Side-chain changes in a minibinder for a LysR family transcriptional regulator

The target is a LysR family transcriptional regulator from Actinomycetes, possibly a single domain of it.

Target sequence: MELRYLEYFVAVAEERSFTRAAARLHVVQSAVSAAIKTLERELRIEILRRTSREVALTEAGEVLLPRARAIIGGVREAIDAVDGVRGVVGGRYGWG

Starting minibinder sequence: MSEEEEIIKEFKELLKEGKRAIKKALREGDIERAKEELERLFSENQGVDQRIYKLAEETGDERLKEIDEYINYVFFKIALGQLDEVLEEIKND

Computed backbone of the complex, before any changes:
């Protein structure tokens, strides 16, 4: 399970479109498709389905989405916390 | 020629060449090569797919929007491993 797969899943779920998700993520669409395929294989269940003209979530996808968001947010918070230490050391002592 | 007409022409040329390769593989009974060629067509297009999406958003051109919808349909099928349906559509095209 890679963080990238969750990020791509969240983007597709929110955009309801592979091209919009790829644009948002700054990757090629094939990378998004590959990530979803791998994620579904690892979870052994489909998380996306298609309605008439757009992407939608399966029941499994609905369960995954809020948890994927929390995982991604937790990683961002960890990075921000480390950056905060660097800013306190460099900025506070250099602030004067 | 407008930027919209230029990108539509570029997409149509890519599609024509890709469909030729796919149809050749299908005539030879090589379904796996046909799938590889289909994925190549939509993965190795030098950013034409993104340019179509961006220009469709900027201009509202209905031809570009329709092409973008088709591109999304194919990427969805690739993501679900359901390429046989796309190959059948191309075969009958």
């Amino acid at each position: 399970m890679e963080l990238r797969y969750l990020e791509y899943f969240v983007a597709v779920a929110e955009e309801r479109s592979f091209t919009r998700a790829a644009a948002r993520l700054h990757v090629v669409q094939s990378a998004v498709s590959a990530a979803i395929k791998t994620l579904e294989r690892e979870l052994r269940i489909e998380i996306l389905r298609r309605t008439s003209r757009e992407v939608a979530l399966t029941e499994a996808g609905e369960v995954l989405l809020p948890r994927a968001r929390a995982i991604i947010g937790g990683v961002r918070e960890a990075i921000d916390a480390v950056d905060g230490v660097r800013g306190v050391v460099g900025g506070r002592y250099g602030w004067g | 020629m407008s930027e919209e007409e230029e990108i539509i022409k570029e997409f149509k040329e890519l599609l024509k060449e890709g469909k030729r390769a796919i149809k050749k593989a299908l005539r030879e009974g090589d379904i796996e090569r046909a799938k590889e060629e289909l994925e190549r067509l939509f993965s190795e297009n030098q950013g034409v797919d993104q340019r179509i999406y961006k220009l469709a958003e900027e201009t509202g051109d209905e031809r570009l929007k329709e092409i973008d919808e088709y591109i999304n349909y194919v990427f969805f099928k690739i993501a679900l491993g359901q390429l046989d349906e796309v190959l059948e559509e191309i075969k009958n095209d």

All structures and binding outcomes here are computed predictions, and none has been measured in an experiment.

1. The first variant combines F76P and A79F, and is predicted to be damaging. In the baseline, the best design so far, both positions lie on the binder's third helix: F76 rests against target F18, R49 and R50, while A79 fits against target F18, S33 and I36. The variant cannot be placed reliably on the target. Proline tends to disrupt a helix and phenylalanine needs far more room than alanine, so either could be responsible.

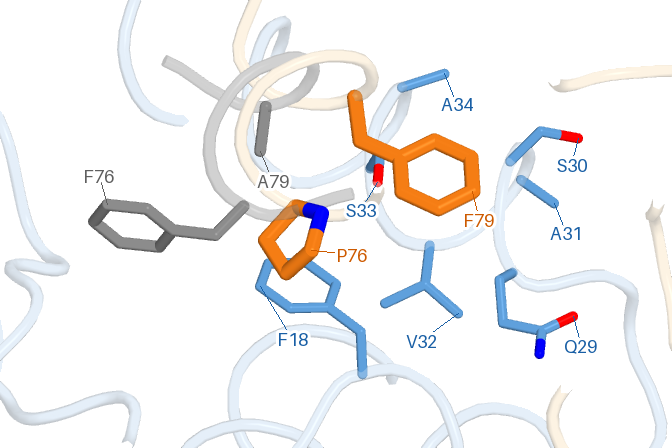
A79F and F76P overlaid on the baseline pose near target F18 and S33, with old side chains in gray, new ones in orange and target residues in blue. Dashes in these pictures mark polar contacts in a single prediction; the text counts only contacts that most of the models share.

2. F76A on its own is also predicted to be damaging. Alanine suits a helix, but it removes the ring that covers target F18 and reaches the strand residues R49 and R50. No convincing complex emerges, which suggests that a methyl group is too little to fill this site.

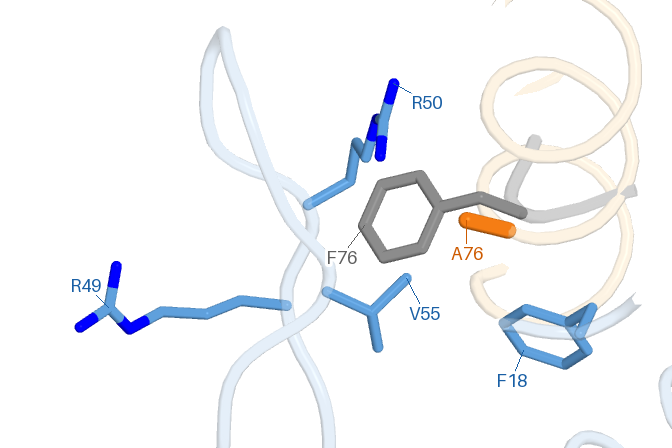
F76A beside target F18, R49 and R50.

3. For N72I, the prediction is a damaging effect. Binder N72, on the third helix, hydrogen-bonds to target S17 and T19 and to the backbone of F18 and T19. Isoleucine's side chain can make no such bonds, and the binder's position becomes uncertain. A likely reason is that a hydrocarbon now faces polar groups that need a partner.

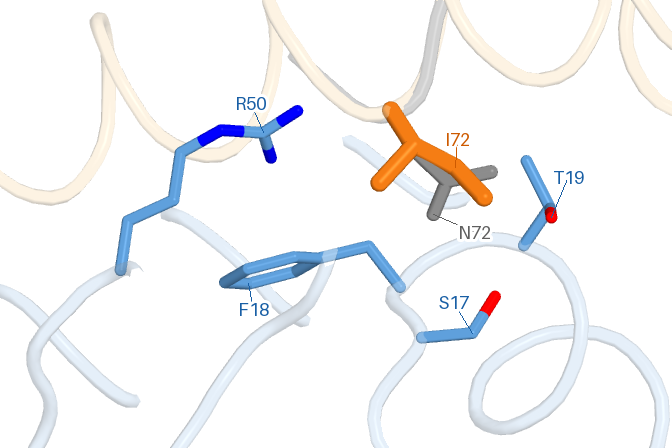
N72I overlaid on the baseline pose, with target S17, F18 and T19.

4. Y53S together with N72F is predicted to be damaging. Binder Y53, on the second helix, lies across target T19, R20 and A23, a surface that serine is probably too short to cover. Phenylalanine at 72 meanwhile replaces a hydrogen-bonding amide with a bulky ring. The variant has no dependable binding mode, and the two effects cannot be separated.

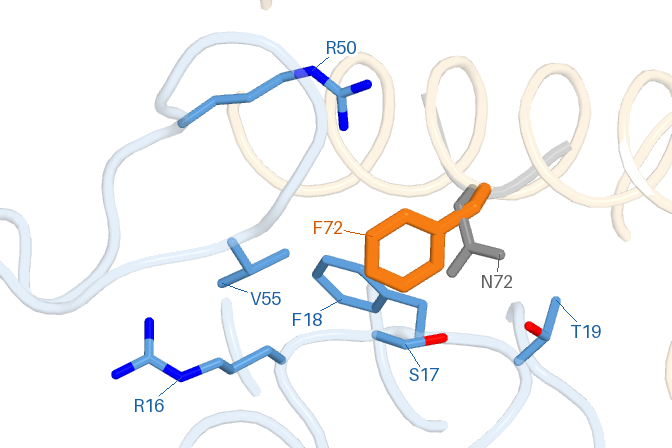
N72F overlaid on the baseline pose, near target S17, F18 and T19.

5. Pairing N72F with F75N gives a variant in which the changes are predicted to be damaging. Binder F75 normally sits against target F18, Q29 and S30, with its backbone hydrogen-bonded to S33. The pair swaps a polar residue and an aromatic one on neighboring turns of the helix. Composition is unchanged, yet no clear docking remains, presumably because each group matters in its particular place.

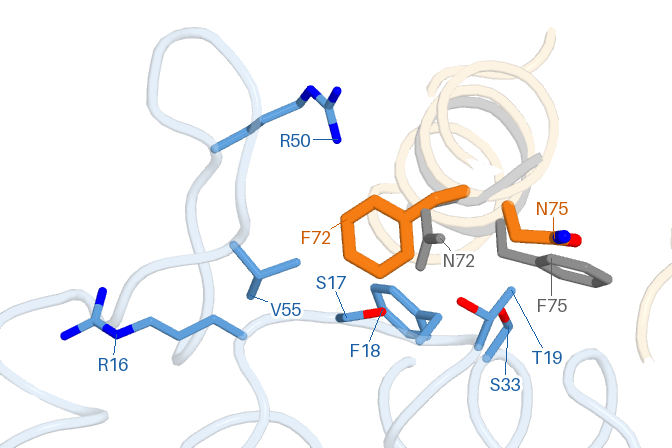
N72F and F75N overlaid on the baseline pose, with target S17, F18, T19 and S33.

6. F76D and L80F are jointly predicted to be damaging. Binder L80, late in the third helix, only grazes target E40 and L48, whereas F76 is well engaged. Aspartate puts a negative charge next to the ring of target F18, which may cost more than the nearby arginines repay. With the complex poorly defined, the part played by F80 is unknown.

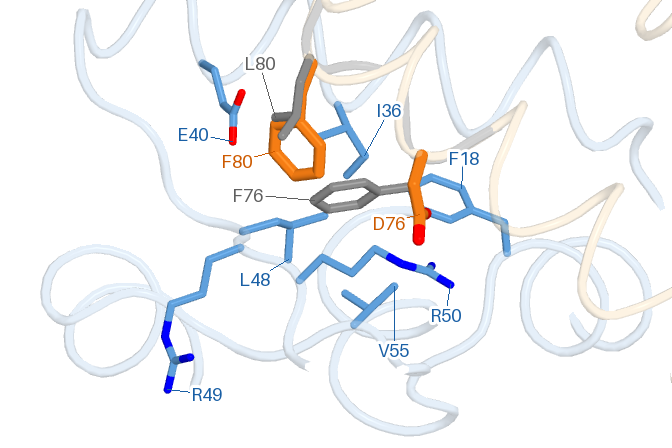
F76D and L80F overlaid on the baseline pose, near target F18, E40, L48, R49 and R50.

7. The combination of K54R and F75R is predicted to be damaging. Binder K54, on the second helix, makes no lasting contact with the target, and arginine preserves its charge. Suspicion therefore falls on position 75, where a flexible, charged side chain replaces the ring against target F18. This remains an inference, as the variant yields no trustworthy arrangement to inspect.

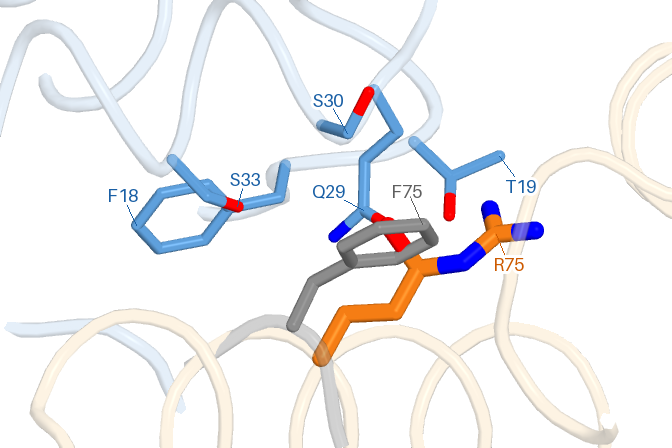
F75R among target F18, Q29, S30 and S33.

8. A damaging result is predicted for Y73S with A79Y. Binder Y73, on the third helix, leans on target R50, and serine gives up the aromatic face that can lie along an arginine. Tyrosine at 79 may also crowd the space that alanine occupies by target F18, S33 and I36. As in the earlier variant with a ring at 79, the binder finds no settled position, but both variants carry a second change.

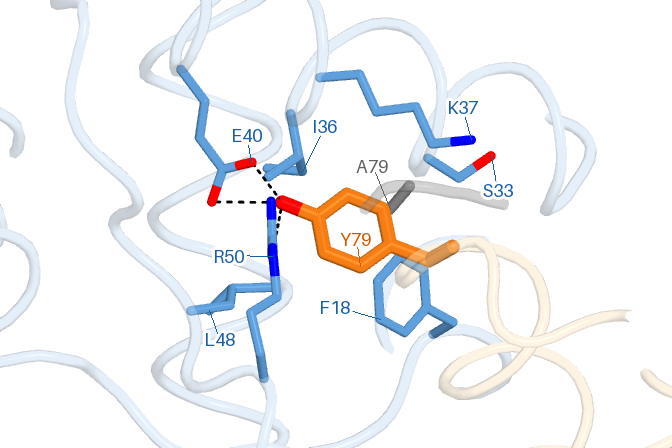
A79Y near target F18, S33, I36 and K37.

9. Q50E with F76N is predicted to be tolerated, leaving the design about level with the baseline. Binder Q50, on the second helix, touches target A23 and Q29 and hydrogen-bonds to Q29 and the T19 backbone; E50 merely brushes A23. N76 still meets target F18 and adds a hydrogen bond to the R49 backbone.

Elsewhere, binder I78 leaves target S33, but binder Q46 contacts Q29, D68 forms a salt bridge with R20, and K77 bonds to the R50 backbone. These gains may offset the losses, so a ring at 76 is not indispensable. Neither change is kept.

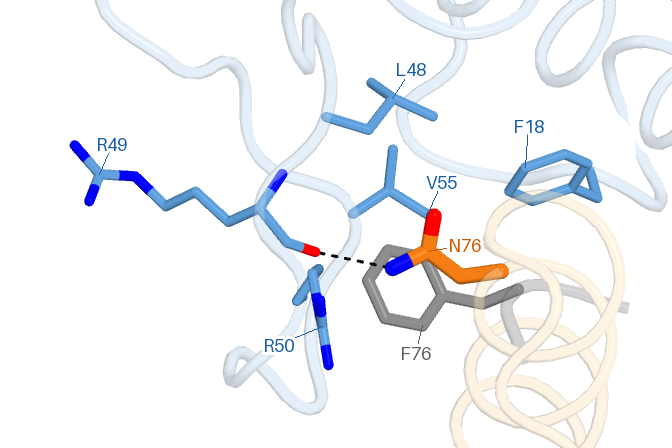
F76N with target F18, L48, R49 and R50.

10. E69N plus N72S is likewise predicted to be tolerated, with no clear gain. Binder E69, on the third helix, has only a marginal contact with target R53, and N69 has no steady one. S72 retains the hydrogen bond to the target F18 backbone but loses those to S17 and T19, and binder Q50 no longer rests on target Q29. A small polar residue can apparently do enough of asparagine's job here. The starting design remains the baseline.

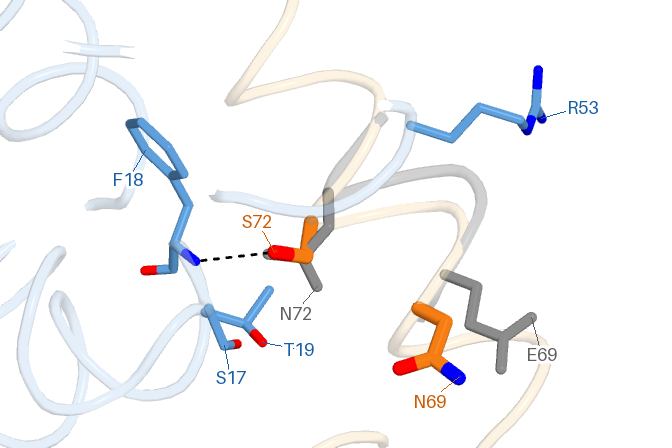
N72S and E69N near target S17, F18, T19 and R53.

11. Together, Q50R and F76I are predicted to be damaging. Arginine brings extra length and a positive charge to the spot where Q50 bonds to target T19 and Q29. Isoleucine keeps position 76 hydrophobic, but it branches close to the backbone and may fit poorly between target F18 and R50. No reliable complex is obtained to distinguish these explanations.

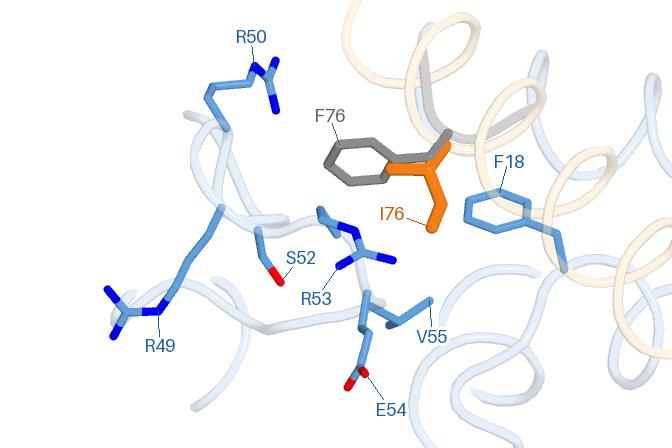
F76I beside target F18, R49 and R50.

12. D68E and F75L, both chemically conservative, are predicted to be damaging as a pair. Binder D68, on the third helix, hydrogen-bonds to target T19, and glutamate moves the acidic group one carbon farther out. Leucine lacks the flat face that F75 offers target F18, Q29 and S30. The binder's placement becomes unclear, hinting that exact reach or shape matters at one or both sites.

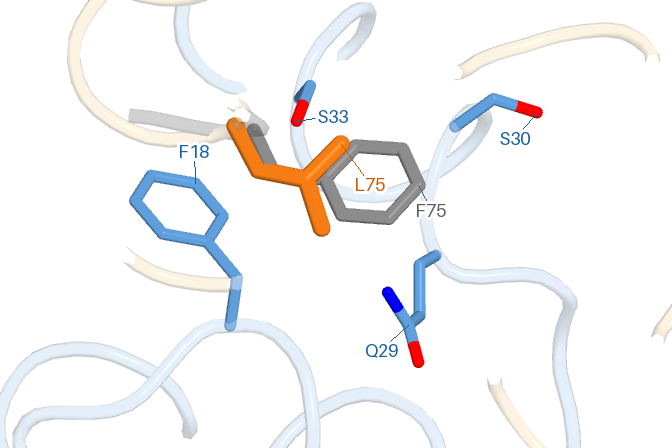
F75L with target F18, Q29, S30 and S33.

13. The single change Y53E is predicted to be damaging. Glutamate might seem a good partner for target R20, but the variant does not dock convincingly. Tyrosine covers T19 and A23 as well as R20, so broad packing appears to be worth more here than an opposite charge.

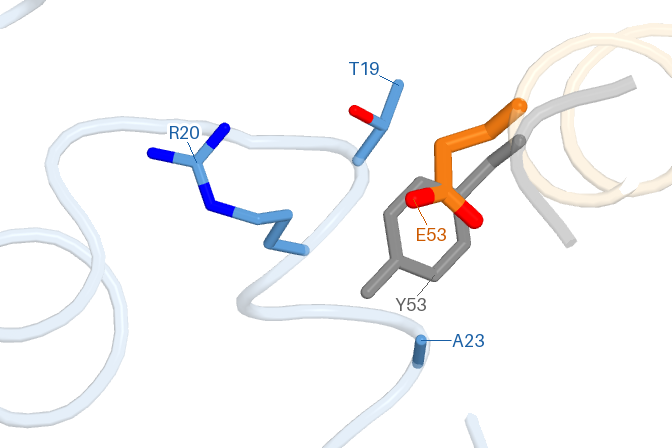
Y53E facing target T19, R20 and A23.

14. When N72S is combined with F75M, the pair is predicted to be damaging. Serine offers fewer ways to bond to target S17, F18 and T19, and methionine replaces the rigid ring against F18 with a flexible chain. No well-defined complex results. Since N72S is tolerated alongside E69N, F75M is the likelier cause, although the two may also weaken the same patch together.

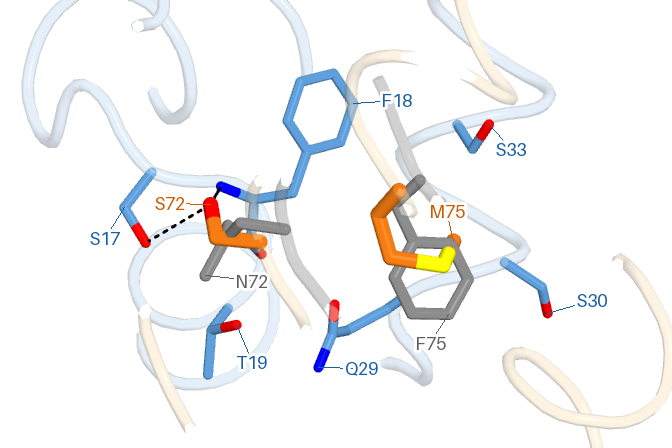
F75M and N72S with target S17, F18, T19, Q29, S30 and S33.

15. Y53W with I78M is predicted to be advantageous. W53 lies against target R20 and A23, without tyrosine's contact to T19. On the third helix, M78 reaches target S30 as well as the S33 that isoleucine touches. The broader ring and the longer, unbranched chain may fit these helical surfaces better, even though binder Q50 loses its hold on target Q29. Neither change can be credited alone, and both enter the new baseline.

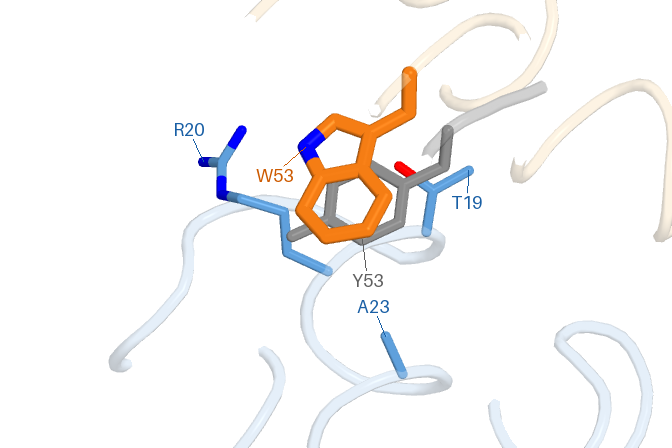
Y53W against target T19, R20 and A23.

16. On this baseline, F76V with G81W is predicted to be severely damaging. Binder F76 now touches target L48 in addition to F18, R49 and R50, a span that short, branched valine is unlikely to cover. Binder G81, in the loop after the third helix, only skims target K37; tryptophan there could clash or strain a backbone shape that suits glycine. The variant has no credible position on the target.

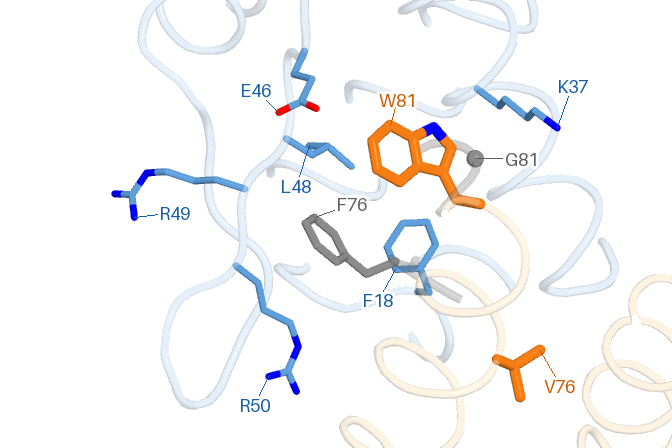
F76V and G81W overlaid on the baseline pose, near target F18, K37, L48, R49 and R50.

17. L80K is predicted to be strongly advantageous. Leucine makes only glancing contact with target E40, E46 and L48. Lysine forms salt bridges with E40 and E46, lies against E46 and hydrogen-bonds to the L48 backbone. Its long chain evidently delivers a positive charge to an acidic patch that leucine cannot use. The gain comes despite binder Q50 losing its bond to the target T19 backbone and W53 losing contact with A23. K80 is carried forward.

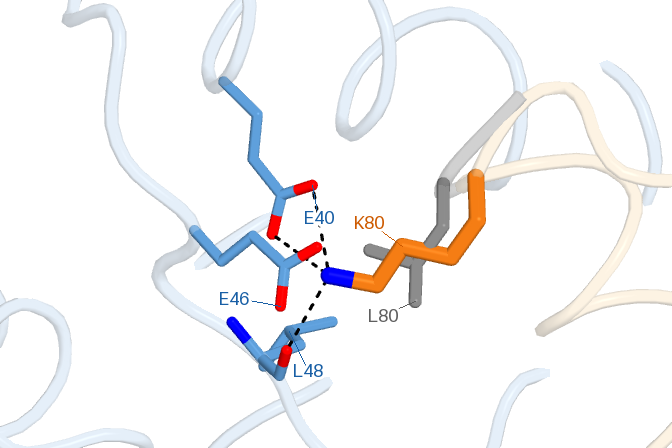
L80K with target E40, E46 and L48.

18. F76L is predicted to be tolerated, performing about as well as the baseline. Leucine keeps contact with target F18 and R50 but gives up L48 and R49, and the backbone of binder E69 loses a hydrogen bond to R50. Leucine and the tolerated asparagine both branch at the same carbon as phenylalanine, which may help them fit. Shape cannot be the whole story, because the variant with similarly shaped but charged aspartate fares poorly. The baseline keeps F76.

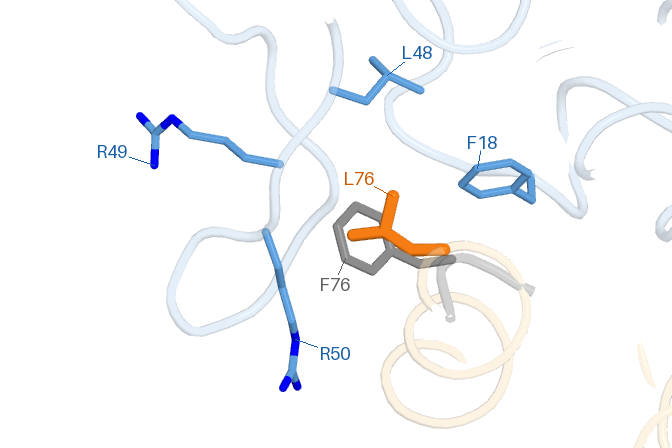
F76L beside target F18, L48, R49 and R50.

19. Q46S and D49F, both on the second helix, are predicted to be advantageous together. Binder Q46 touches target V28 and Q29 and hydrogen-bonds to Q29 and the V27 backbone. S46 drops the V27 bond but stays against V28, and bonds to Q29 through both side chain and backbone. F49 trades aspartate's hydrogen bond to Q29 for packing against it, and binder W53 regains target A23. A small polar residue beside a ring may enclose Q29 more snugly, though their separate contributions are unknown. Both changes are kept.

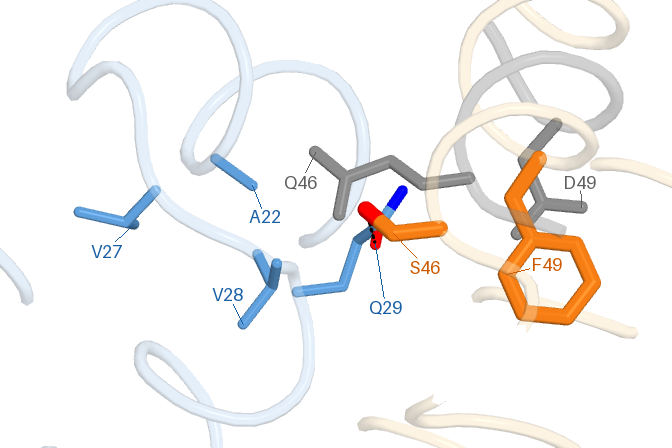
Q46S and D49F near target V27, V28 and Q29.

The best design overall carries Q46S, D49F, Y53W, I78M and L80K. It is predicted to be far better than the starting design, and its modelled interface is well defined.

Final minibinder sequence: MSEEEEIIKEFKELLKEGKRAIKKALREGDIERAKEELERLFSENSGVFQRIWKLAEETGDERLKEIDEYINYVFFKMAKGQLDEVLEEIKND

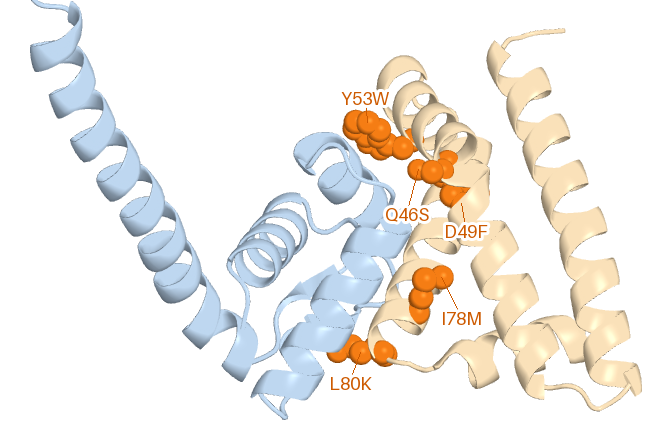
The final complex, with the target in pale blue, the binder in pale orange and side chains that differ from the start as orange spheres.

The predictions favor a binder whose third helix surrounds target F18 with F75, F76 and a small A79. Every variant that replaces F75 or puts a ring at 79 is predicted to be damaging, although each includes another change. Position 76 accepts leucine, or asparagine alongside Q50E, but neither improves on phenylalanine. Alanine there is unfavorable, as are the variants containing proline, aspartate, isoleucine or valine.

Around this core, the predictions favor a hydrogen-bonding side chain at binder position 72 for target S17, F18 and T19, with hydrophobic replacements best avoided. Binder D68 and Y73 remain as partners for target T19 and R50. The clearest single gain is lysine at 80, facing target E40 and E46.

On the second helix, position 53 favors a large aromatic side chain over target T19, R20 and A23; an acid there is best avoided despite the nearby arginine. W53 is favored together with M78, which reaches target S30 and S33, and S46 together with F49, which supply hydrogen bonding and packing around target Q29.